Scientist: Before any changes, what are we looking at, and how does the starting design sit on its target?

Colleague: The target is a DUF4440 domain-containing protein from Hyphomonadaceae, and the binder is an 82-residue minibinder.

Target sequence: MPDFSDIWDIEKQLWTGPAEEYDRLMAPHCVMVFPLPAGILKREKIIETVKLAPRWDHVEFDSETAVQSGEGTVTLAYVGRCLKDHDTYEAYCSSTYVKSDKGWQIVQHQQTPA

Starting binder sequence: QKELEELLDAEVEEIEEDGIKYYKLYLPFGKDVLIFKIPKTKKKIQRVKVAPGYTLVLDKEKKRIKLISEFGVMNFVYKKRQ

This is the structural model for those sequences.
Amino acid sequence: MPDFSDIWDIEKQLWTGPAEEYDRLMAPHCVMVFPLPAGILKREKIIETVKLAPRWDHVEFDSETAVQSGEGTVTLAYVGRCLKDHDTYEAYCSSTYVKSDKGWQIVQHQQTPA
Amino acid sequence: QKELEELLDAEVEEIEEDGIKYYKLYLPFGKDVLIFKIPKTKKKIQRVKVAPGYTLVLDKEKKRIKLISEFGVMNFVYKKRQ
């Protein structure tokens, strides 16, 4: 069975890590779909928006599923549960990664708030 | 608090529509401004789900607003809108 732990580590890093990681870990044509008012964001706007708040202290994943499509595409689906101090956020999420010369990079992410 | 967290400047306006009093909240969000309307109450702290995935906490004693969303926890100080 393929081991996707490196991709799951990247997914956690995108929740808790600084905005500079997005610049490295996003593919050039990344799109993300968030609930309104954020909506559909592309690469530049994703980075601007991630900078608006301190990052989450911790994220737990549940119901993890990973599907590989060909050699260079993996789609993740999971429930994300985020924590900062006593504040929490939970969503059903999907992310798609493609492999490049720079390693695995995210090309798609979507959240459905729980 | 182990890290310095930046507080953003927000504005709050009291309005009345159809006999019901509200707080109208103006929150900076990058180059945009998010506008929320929540019922005015006597509580010193109000917690309101203002949109799917967005929870707002209004603290009238500290004159603070907290916005909890997928992007994290944004903290604002507010003043009365002129």

The binder lies with several strands and a loop against a largely greasy patch of the target. Its Phe29 rests on target Thr49 and Leu52, its Leu34 and Tyr54 meet the target loop around Pro37, and its Phe71 reaches target Phe34, Ala38, Leu41 and Thr49. Charge pairs sit around this: binder Asp32 with target Lys45, Lys66 with Asp87, and Glu5 with Lys84. These structures are computed, not measured, and so is every outcome we discuss: a structure prediction model scores each variant's interface, and the score stands in for binding.

Scientist: Start with a double variant, Leu34 to Gln plus Glu70 to Arg. In the template, strand residue Leu34 leans on target Pro37. Loop residue Glu70 lies against target Phe34, Tyr89 and Gln111, and its backbone hydrogen-bonds to Trp56. Is this variant worse at binding than the template?

Colleague: Yes, it is predicted to be worse, so the template stays. Neither new residue is placed confidently, so there are no new contacts to trust. Polar Gln probably suits Pro37 less well than greasy Leu, but the pair can't be split into separate effects.

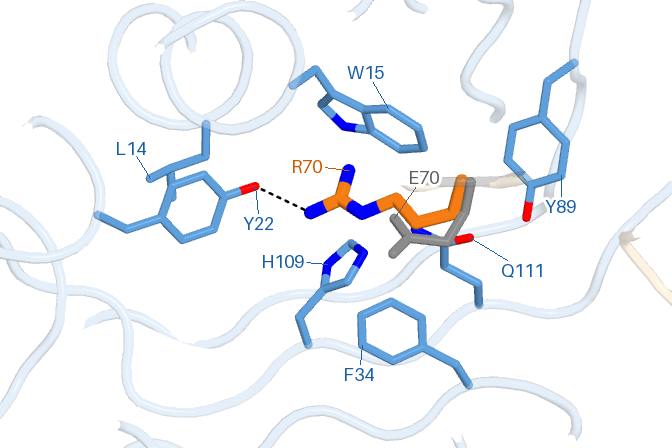
Glu70 to Arg, with the old side chain in gray, the new one in orange and target residues, including Phe34, Tyr89 and Gln111, in blue. The close-ups each come from a single predicted structure, whose polar contacts are dashed; the text goes by what most predictions agree on, which may be fewer bonds.

Scientist: Briefly: Phe29 to Tyr and binding? Phe29 is on a strand, against target Thr49 and Leu52.

Colleague: The substitution is predicted to impair it, and the template is unchanged. The model gives Tyr29 no reliable placement. A likely reason is that the added hydroxyl is unwelcome beside greasy Leu52.

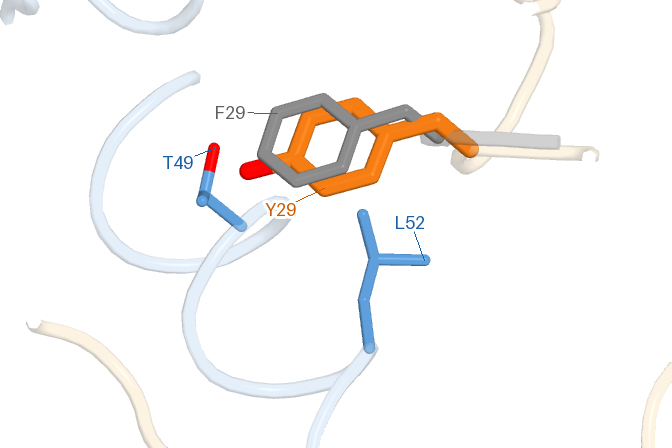
Phe29 to Tyr, shown with target Thr49 and Leu52.

Scientist: Now the strand residue Met74, which touches target Leu52. Does Met74 to Tyr make the binder stick better?

Colleague: Yes, the model predicts much better binding, and this variant becomes the template. Tyr74 rests on target Ala53 and Pro54. Elsewhere, binder Lys31 forms a salt bridge with Glu48 and Ile68 reaches Trp56, while Phe29 loses Leu52 and Glu70 loses Gln111. The broad aromatic ring probably covers this greasy stretch better than Met does.

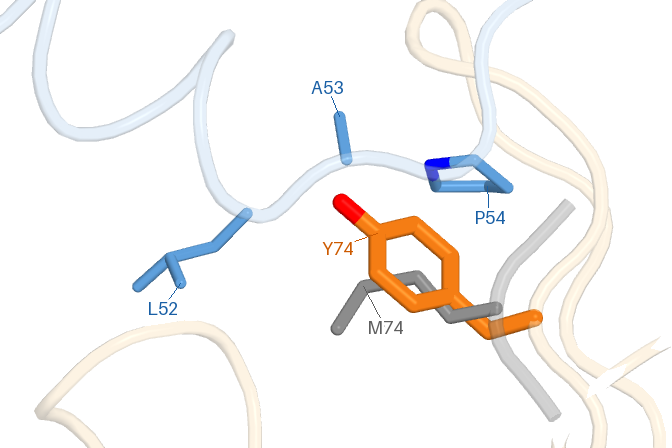
Met74 to Tyr, shown with target Leu52, Ala53 and Pro54.

Scientist: Next, Ser69 to Ala together with Glu70 to Gly. Ser69 ends a strand, and its backbone hydrogen-bonds to target Trp56. Glu70, in the loop beside it, lies against target Phe34, Pro35 and Tyr89, and its backbone also bonds to Trp56. Is the variant worse than the template?

Colleague: No, it is predicted to be better, and it takes over as the template. Gly70 keeps the backbone bond to Trp56 but gives up the side-chain contacts; Ala69 only grazes Trp56 and Tyr89. Binder Phe29 gains a backbone hydrogen bond to Lys45, while the Lys31 to Glu48 salt bridge disappears. One plausible reading is that removing a charged side chain from beside aromatic residues helps, though the two substitutions came together.

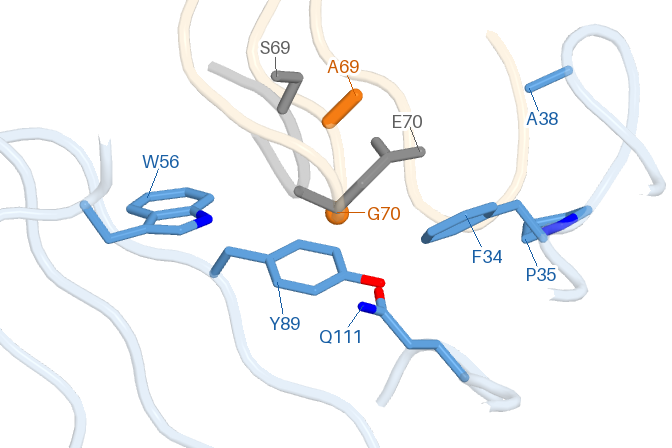
Ser69 to Ala and Glu70 to Gly, shown with target residues including Phe34, Pro35, Trp56 and Tyr89.

Scientist: Briefly: Glu6 to Asp and binding? Glu6 is a loop residue with no lasting contact to the target.

Colleague: No real effect is predicted, so the template stays. Asp6 does touch target Pro54, but the charge is the same and one contact at the edge probably adds little.

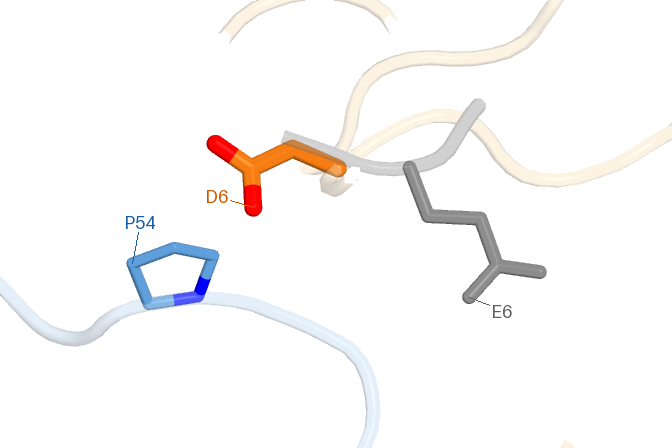
Glu6 to Asp, shown with target Pro54.

Scientist: Phe71 sits in a loop against target Phe34, Ala38 and Thr49. Would Phe71 to His improve binding?

Colleague: No, binding is predicted to be much worse, and the template holds. His71 keeps target Phe34 but loses Ala38 and Thr49. Its backbone gains a hydrogen bond to Arg55, and binder Leu8 newly meets Leu52. The likely cost is swapping a large greasy ring for a smaller, more polar one.

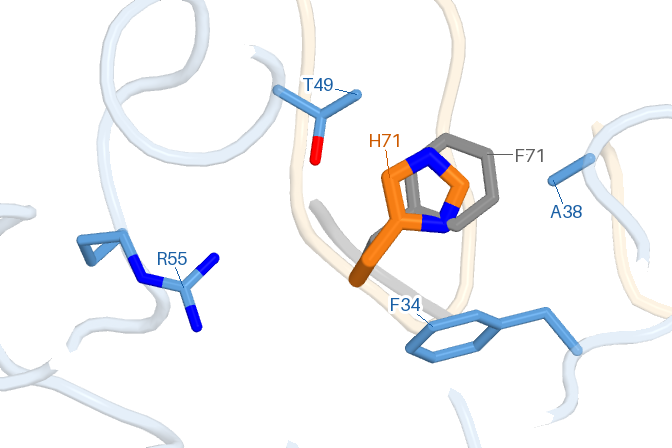
Phe71 to His, shown with target Phe34, Ala38, Thr49 and Arg55.

Scientist: What about Phe71 to Pro with Tyr74 to Phe? Phe71 has the contacts just described. Tyr74 lies on target Leu52 and Ala53, and its side chain hydrogen-bonds to the backbone of Thr49. Is this variant worse than the template?

Colleague: Yes, it is predicted to be worse, so nothing carries forward. Pro71 keeps target Phe34 and Thr49 but not Ala38. Phe74 still covers Leu52 and Ala53 and touches Thr49, yet has no hydroxyl to make the hydrogen bond. Either loss could contribute, and the pair doesn't say which matters more.

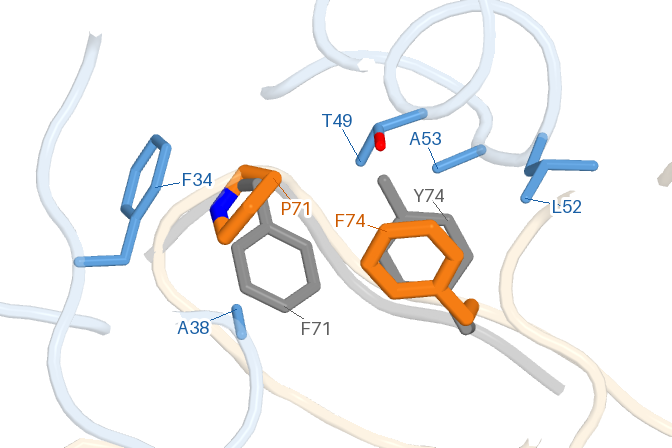
Phe71 to Pro and Tyr74 to Phe, shown with target Phe34, Ala38, Thr49, Leu52 and Ala53.

Scientist: Briefly: Phe71 to Trp and binding? The old residue is the same Phe, on target Phe34, Ala38 and Thr49.

Colleague: The substitution is predicted to impair it, and the template remains. Trp71 keeps all three contacts and adds a backbone hydrogen bond to Arg55, so the contacts don't explain the drop. Perhaps the larger ring is simply too big for the space.

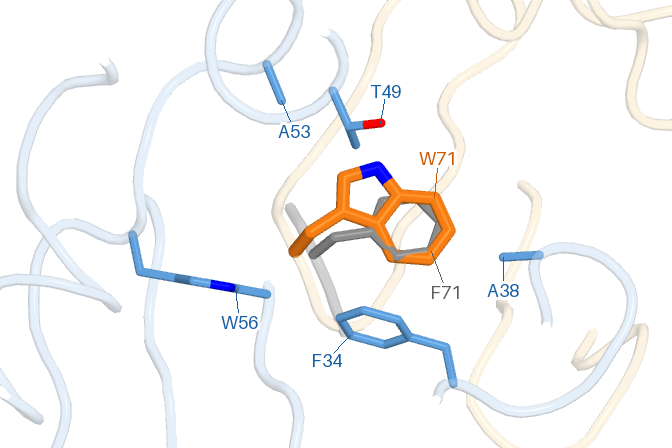
Phe71 to Trp, shown with target residues including Phe34, Ala38 and Thr49.

Scientist: Consider Ile68 to Lys plus Val73 to His, both on strands. Ile68 lies against target Asp87, and Val73 against Trp56 and Lys84. Does the pair strengthen binding?

Colleague: No, the prediction is much weaker binding, and the template stays. Neither Lys68 nor His73 settles into a dependable position. Losing two greasy side chains at once is the probable problem; a positive charge near Asp87 evidently doesn't rescue it.

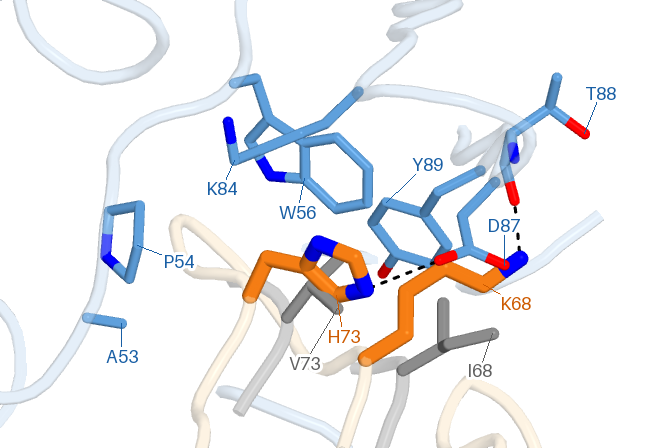
Ile68 to Lys and Val73 to His, shown with target residues including Trp56, Lys84 and Asp87.

Scientist: Now Glu6 to Asp again, this time with Leu34 to Phe. Glu6 has no lasting target contact, and Leu34 rests on target Pro37. Is this variant worse than the template?

Colleague: No, it is predicted to be better, and it becomes the template. Asp6 touches Pro54, while Phe34 of the binder covers both Pro37 and Ala38. Binder Phe29 loses its contact with Lys45, and Lys31 loses a backbone hydrogen bond to Glu48. Since Glu6 to Asp alone changed little, the gain probably comes mostly from the larger greasy ring at position 34.

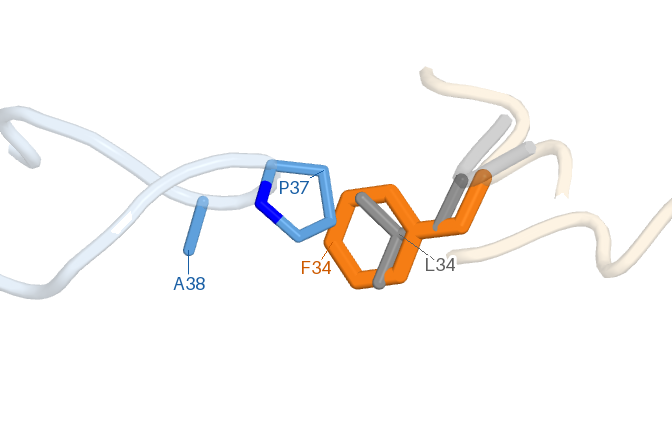
Leu34 to Phe, shown with target Pro37 and Ala38.

Scientist: Briefly: Asp6 to Asn with Tyr74 to His, and binding? Asp6 touches target Pro54. Tyr74 covers Leu52 and Ala53, with its side-chain hydrogen bond to the Thr49 backbone.

Colleague: The pair is predicted to impair it, so the template is kept. Asn6 has no lasting contact, and His74 still meets Leu52 and Ala53 but lacks the bond to Thr49. That missing bond and the smaller ring may be the main cost, though the pair leaves this open.

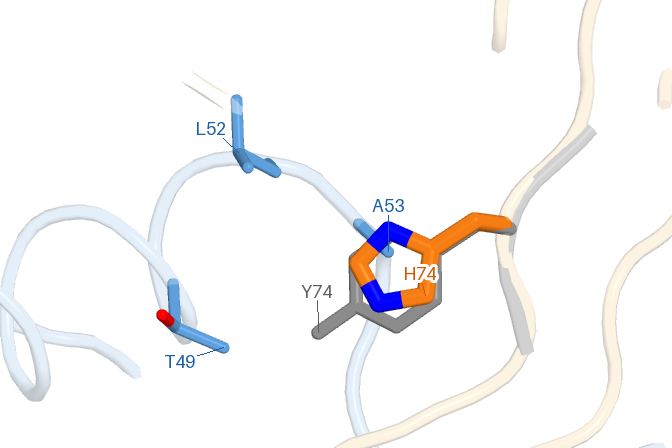
Tyr74 to His, shown with target Thr49, Leu52 and Ala53.

Scientist: Strand residue Tyr54 lies along target Pro35, Leu36 and Pro37, and its side chain hydrogen-bonds to the backbone of Pro35 and Ala38. Would Tyr54 to Arg bind better?

Colleague: No, it is predicted to bind far worse, and the template is untouched. Arg54 can't be placed with confidence. A charged, flexible chain is probably a poor replacement for an aromatic ring on this proline-rich loop.

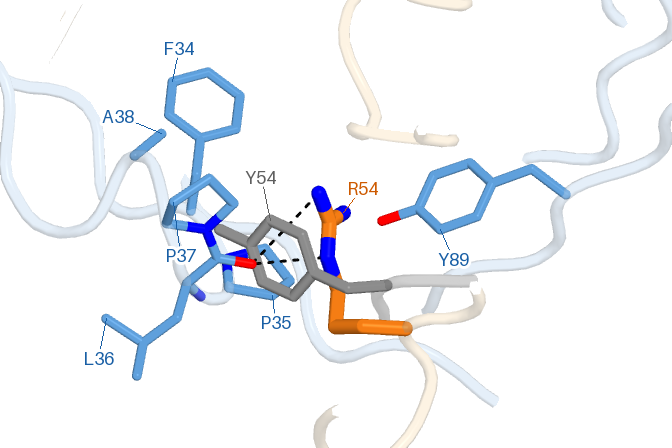
Tyr54 to Arg, shown with target residues including Pro35, Leu36, Pro37 and Ala38.

Scientist: Lys2, in a loop near the start of the binder, just brushes target Pro54. Is the Lys2 to Arg variant worse than the template?

Colleague: No, the two are predicted to be comparable, so the template stays. Arg2 makes no lasting contact. The charge is unchanged and the residue hardly takes part, which probably explains the flat result.

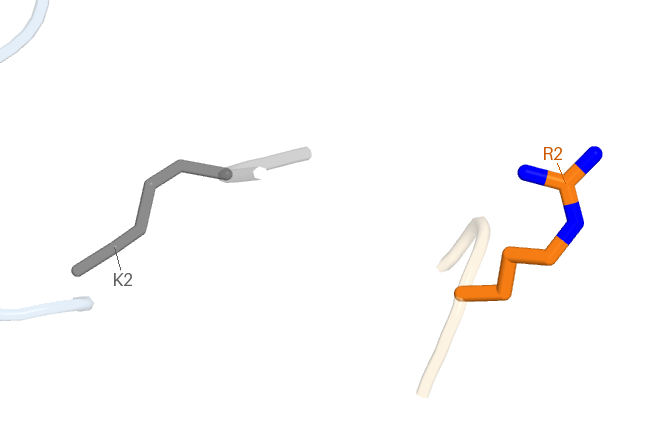
Lys2 to Arg, with the old binder laid onto the new pose and no target residue close enough to be drawn.

Scientist: Briefly: Gly70 to Ala and binding? Gly70 is in the loop, with its backbone hydrogen-bonded to target Trp56.

Colleague: The prediction is a large loss, and the template holds. Ala70 keeps that bond and even touches target Phe34 and Tyr89, while the backbone of binder Phe71 gains a bond to Arg55. The contacts therefore don't explain the result. The loop may need glycine's flexibility, but that is a guess.

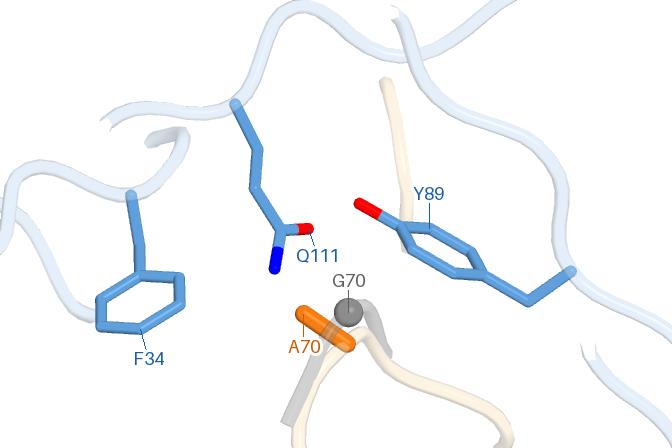
Gly70 to Ala, shown with target Phe34, Tyr89 and Gln111.

Scientist: Back to Phe71, still against target Phe34, Ala38 and Thr49. Does Phe71 to Gln help the binder hold on?

Colleague: No, binding is predicted to get worse, and the template stays. Gln71 keeps only target Phe34 from that set, though its backbone bonds to Arg55. Binder Phe29 also loses its backbone bond to Lys45. A polar chain probably can't replace the greasy ring here.

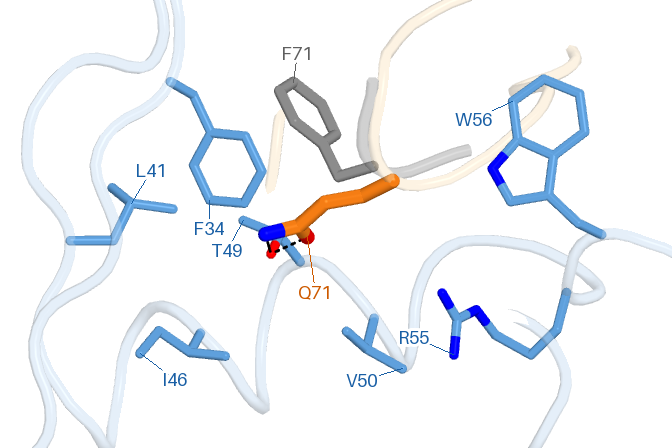
Phe71 to Gln, shown with target residues including Phe34, Thr49 and Arg55.

Scientist: Take Ala51 to Ile with Tyr74 to Met. Ala51, on a strand, only skims target Leu36. Tyr74 has its usual Leu52, Ala53 and Thr49 contacts. Is this variant worse than the template?

Colleague: Yes, it is predicted to be worse, and it isn't carried forward. Ile51 still makes only light contact, with Leu36 and Pro37. Met74 keeps Ala53 but loses Leu52 and the hydrogen bond to Thr49. Losing the Tyr is the likelier cause, in line with the earlier gain from Met to Tyr, though Ile51 can't be cleared.

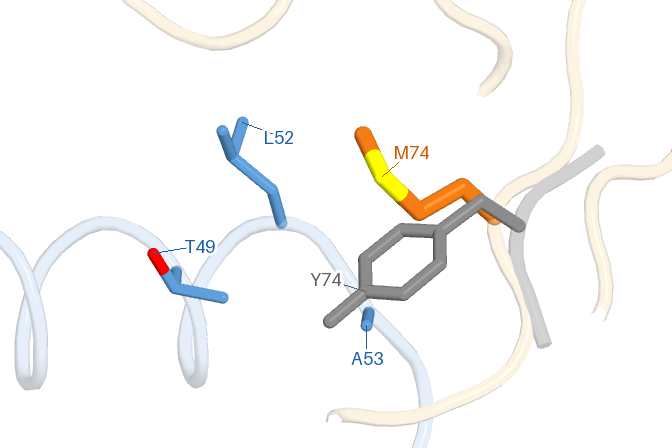
Tyr74 to Met, shown with target Thr49, Leu52 and Ala53.

Scientist: Briefly: Phe34 to Val with Ile68 to Lys, and binding? Binder Phe34 covers target Pro37 and Ala38, and Ile68 sits by Asp87.

Colleague: The pair is predicted to impair it severely, so the template stands. Neither new side chain has a trustworthy position. Val is smaller than Phe, and Lys swaps a greasy contact for a charge; both probably hurt, in unknown shares.

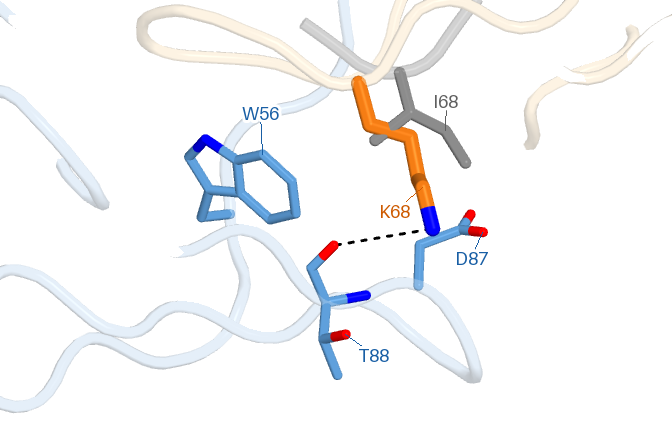
Ile68 to Lys, shown with target Trp56, Asp87 and Thr88.

Scientist: So which design comes out on top, and how does it differ from the start?

Colleague: The best is the variant that brought in Asp6 and Phe34, on top of Ala69, Gly70 and Tyr74. It is predicted to bind far better than the starting design, though whether it really binds is unknown.

Final binder sequence: QKELEDLLDAEVEEIEEDGIKYYKLYLPFGKDVFIFKIPKTKKKIQRVKVAPGYTLVLDKEKKRIKLIAGFGVYNFVYKKRQ

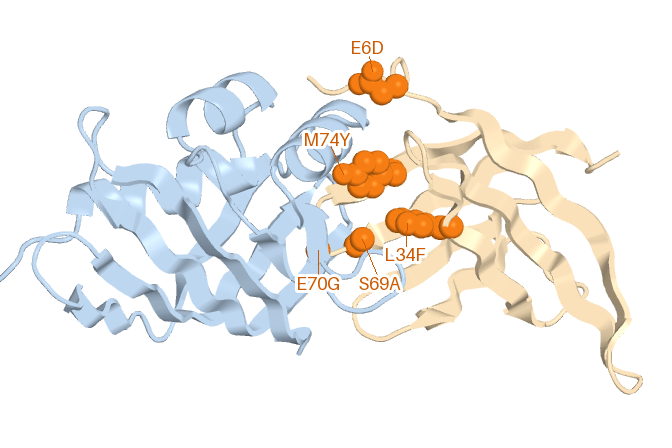
The whole final complex, with the target in pale blue, the binder in pale orange and the side chains that differ from the start as orange spheres.

Scientist: What does this target want from a binder, then?

Colleague: The predictions favor large greasy or aromatic side chains over its exposed loops and the neighboring helix. Position 71 wants Phe: His, Gln and Trp each did worse alone, and Pro did worse in a pair. Position 74 favors Tyr, which covers Leu52 and Ala53 and bonds to the Thr49 backbone; Phe, His and Met all lost there, but always alongside another substitution. Position 54 should keep its Tyr rather than take Arg, and position 29 prefers Phe to Tyr.

At position 34, Phe looks best against Pro37 and Ala38, with Gln and Val appearing only in losing pairs. Keeping Ile68 and Val73 greasy also seems wise, since Lys68 failed in two pairs and His73 in one. At position 70, glycine is favored: Ala alone was much worse, and Arg lost in a pair.

Asp32 with target Lys45 and Lys66 with Asp87 persist as charge pairs in the final model, but no variant tests them. Positions 2 and 6 tolerate swaps that keep the charge, so they offer little to gain. Above all, avoid putting polar or charged side chains where the binder meets the greasy patch.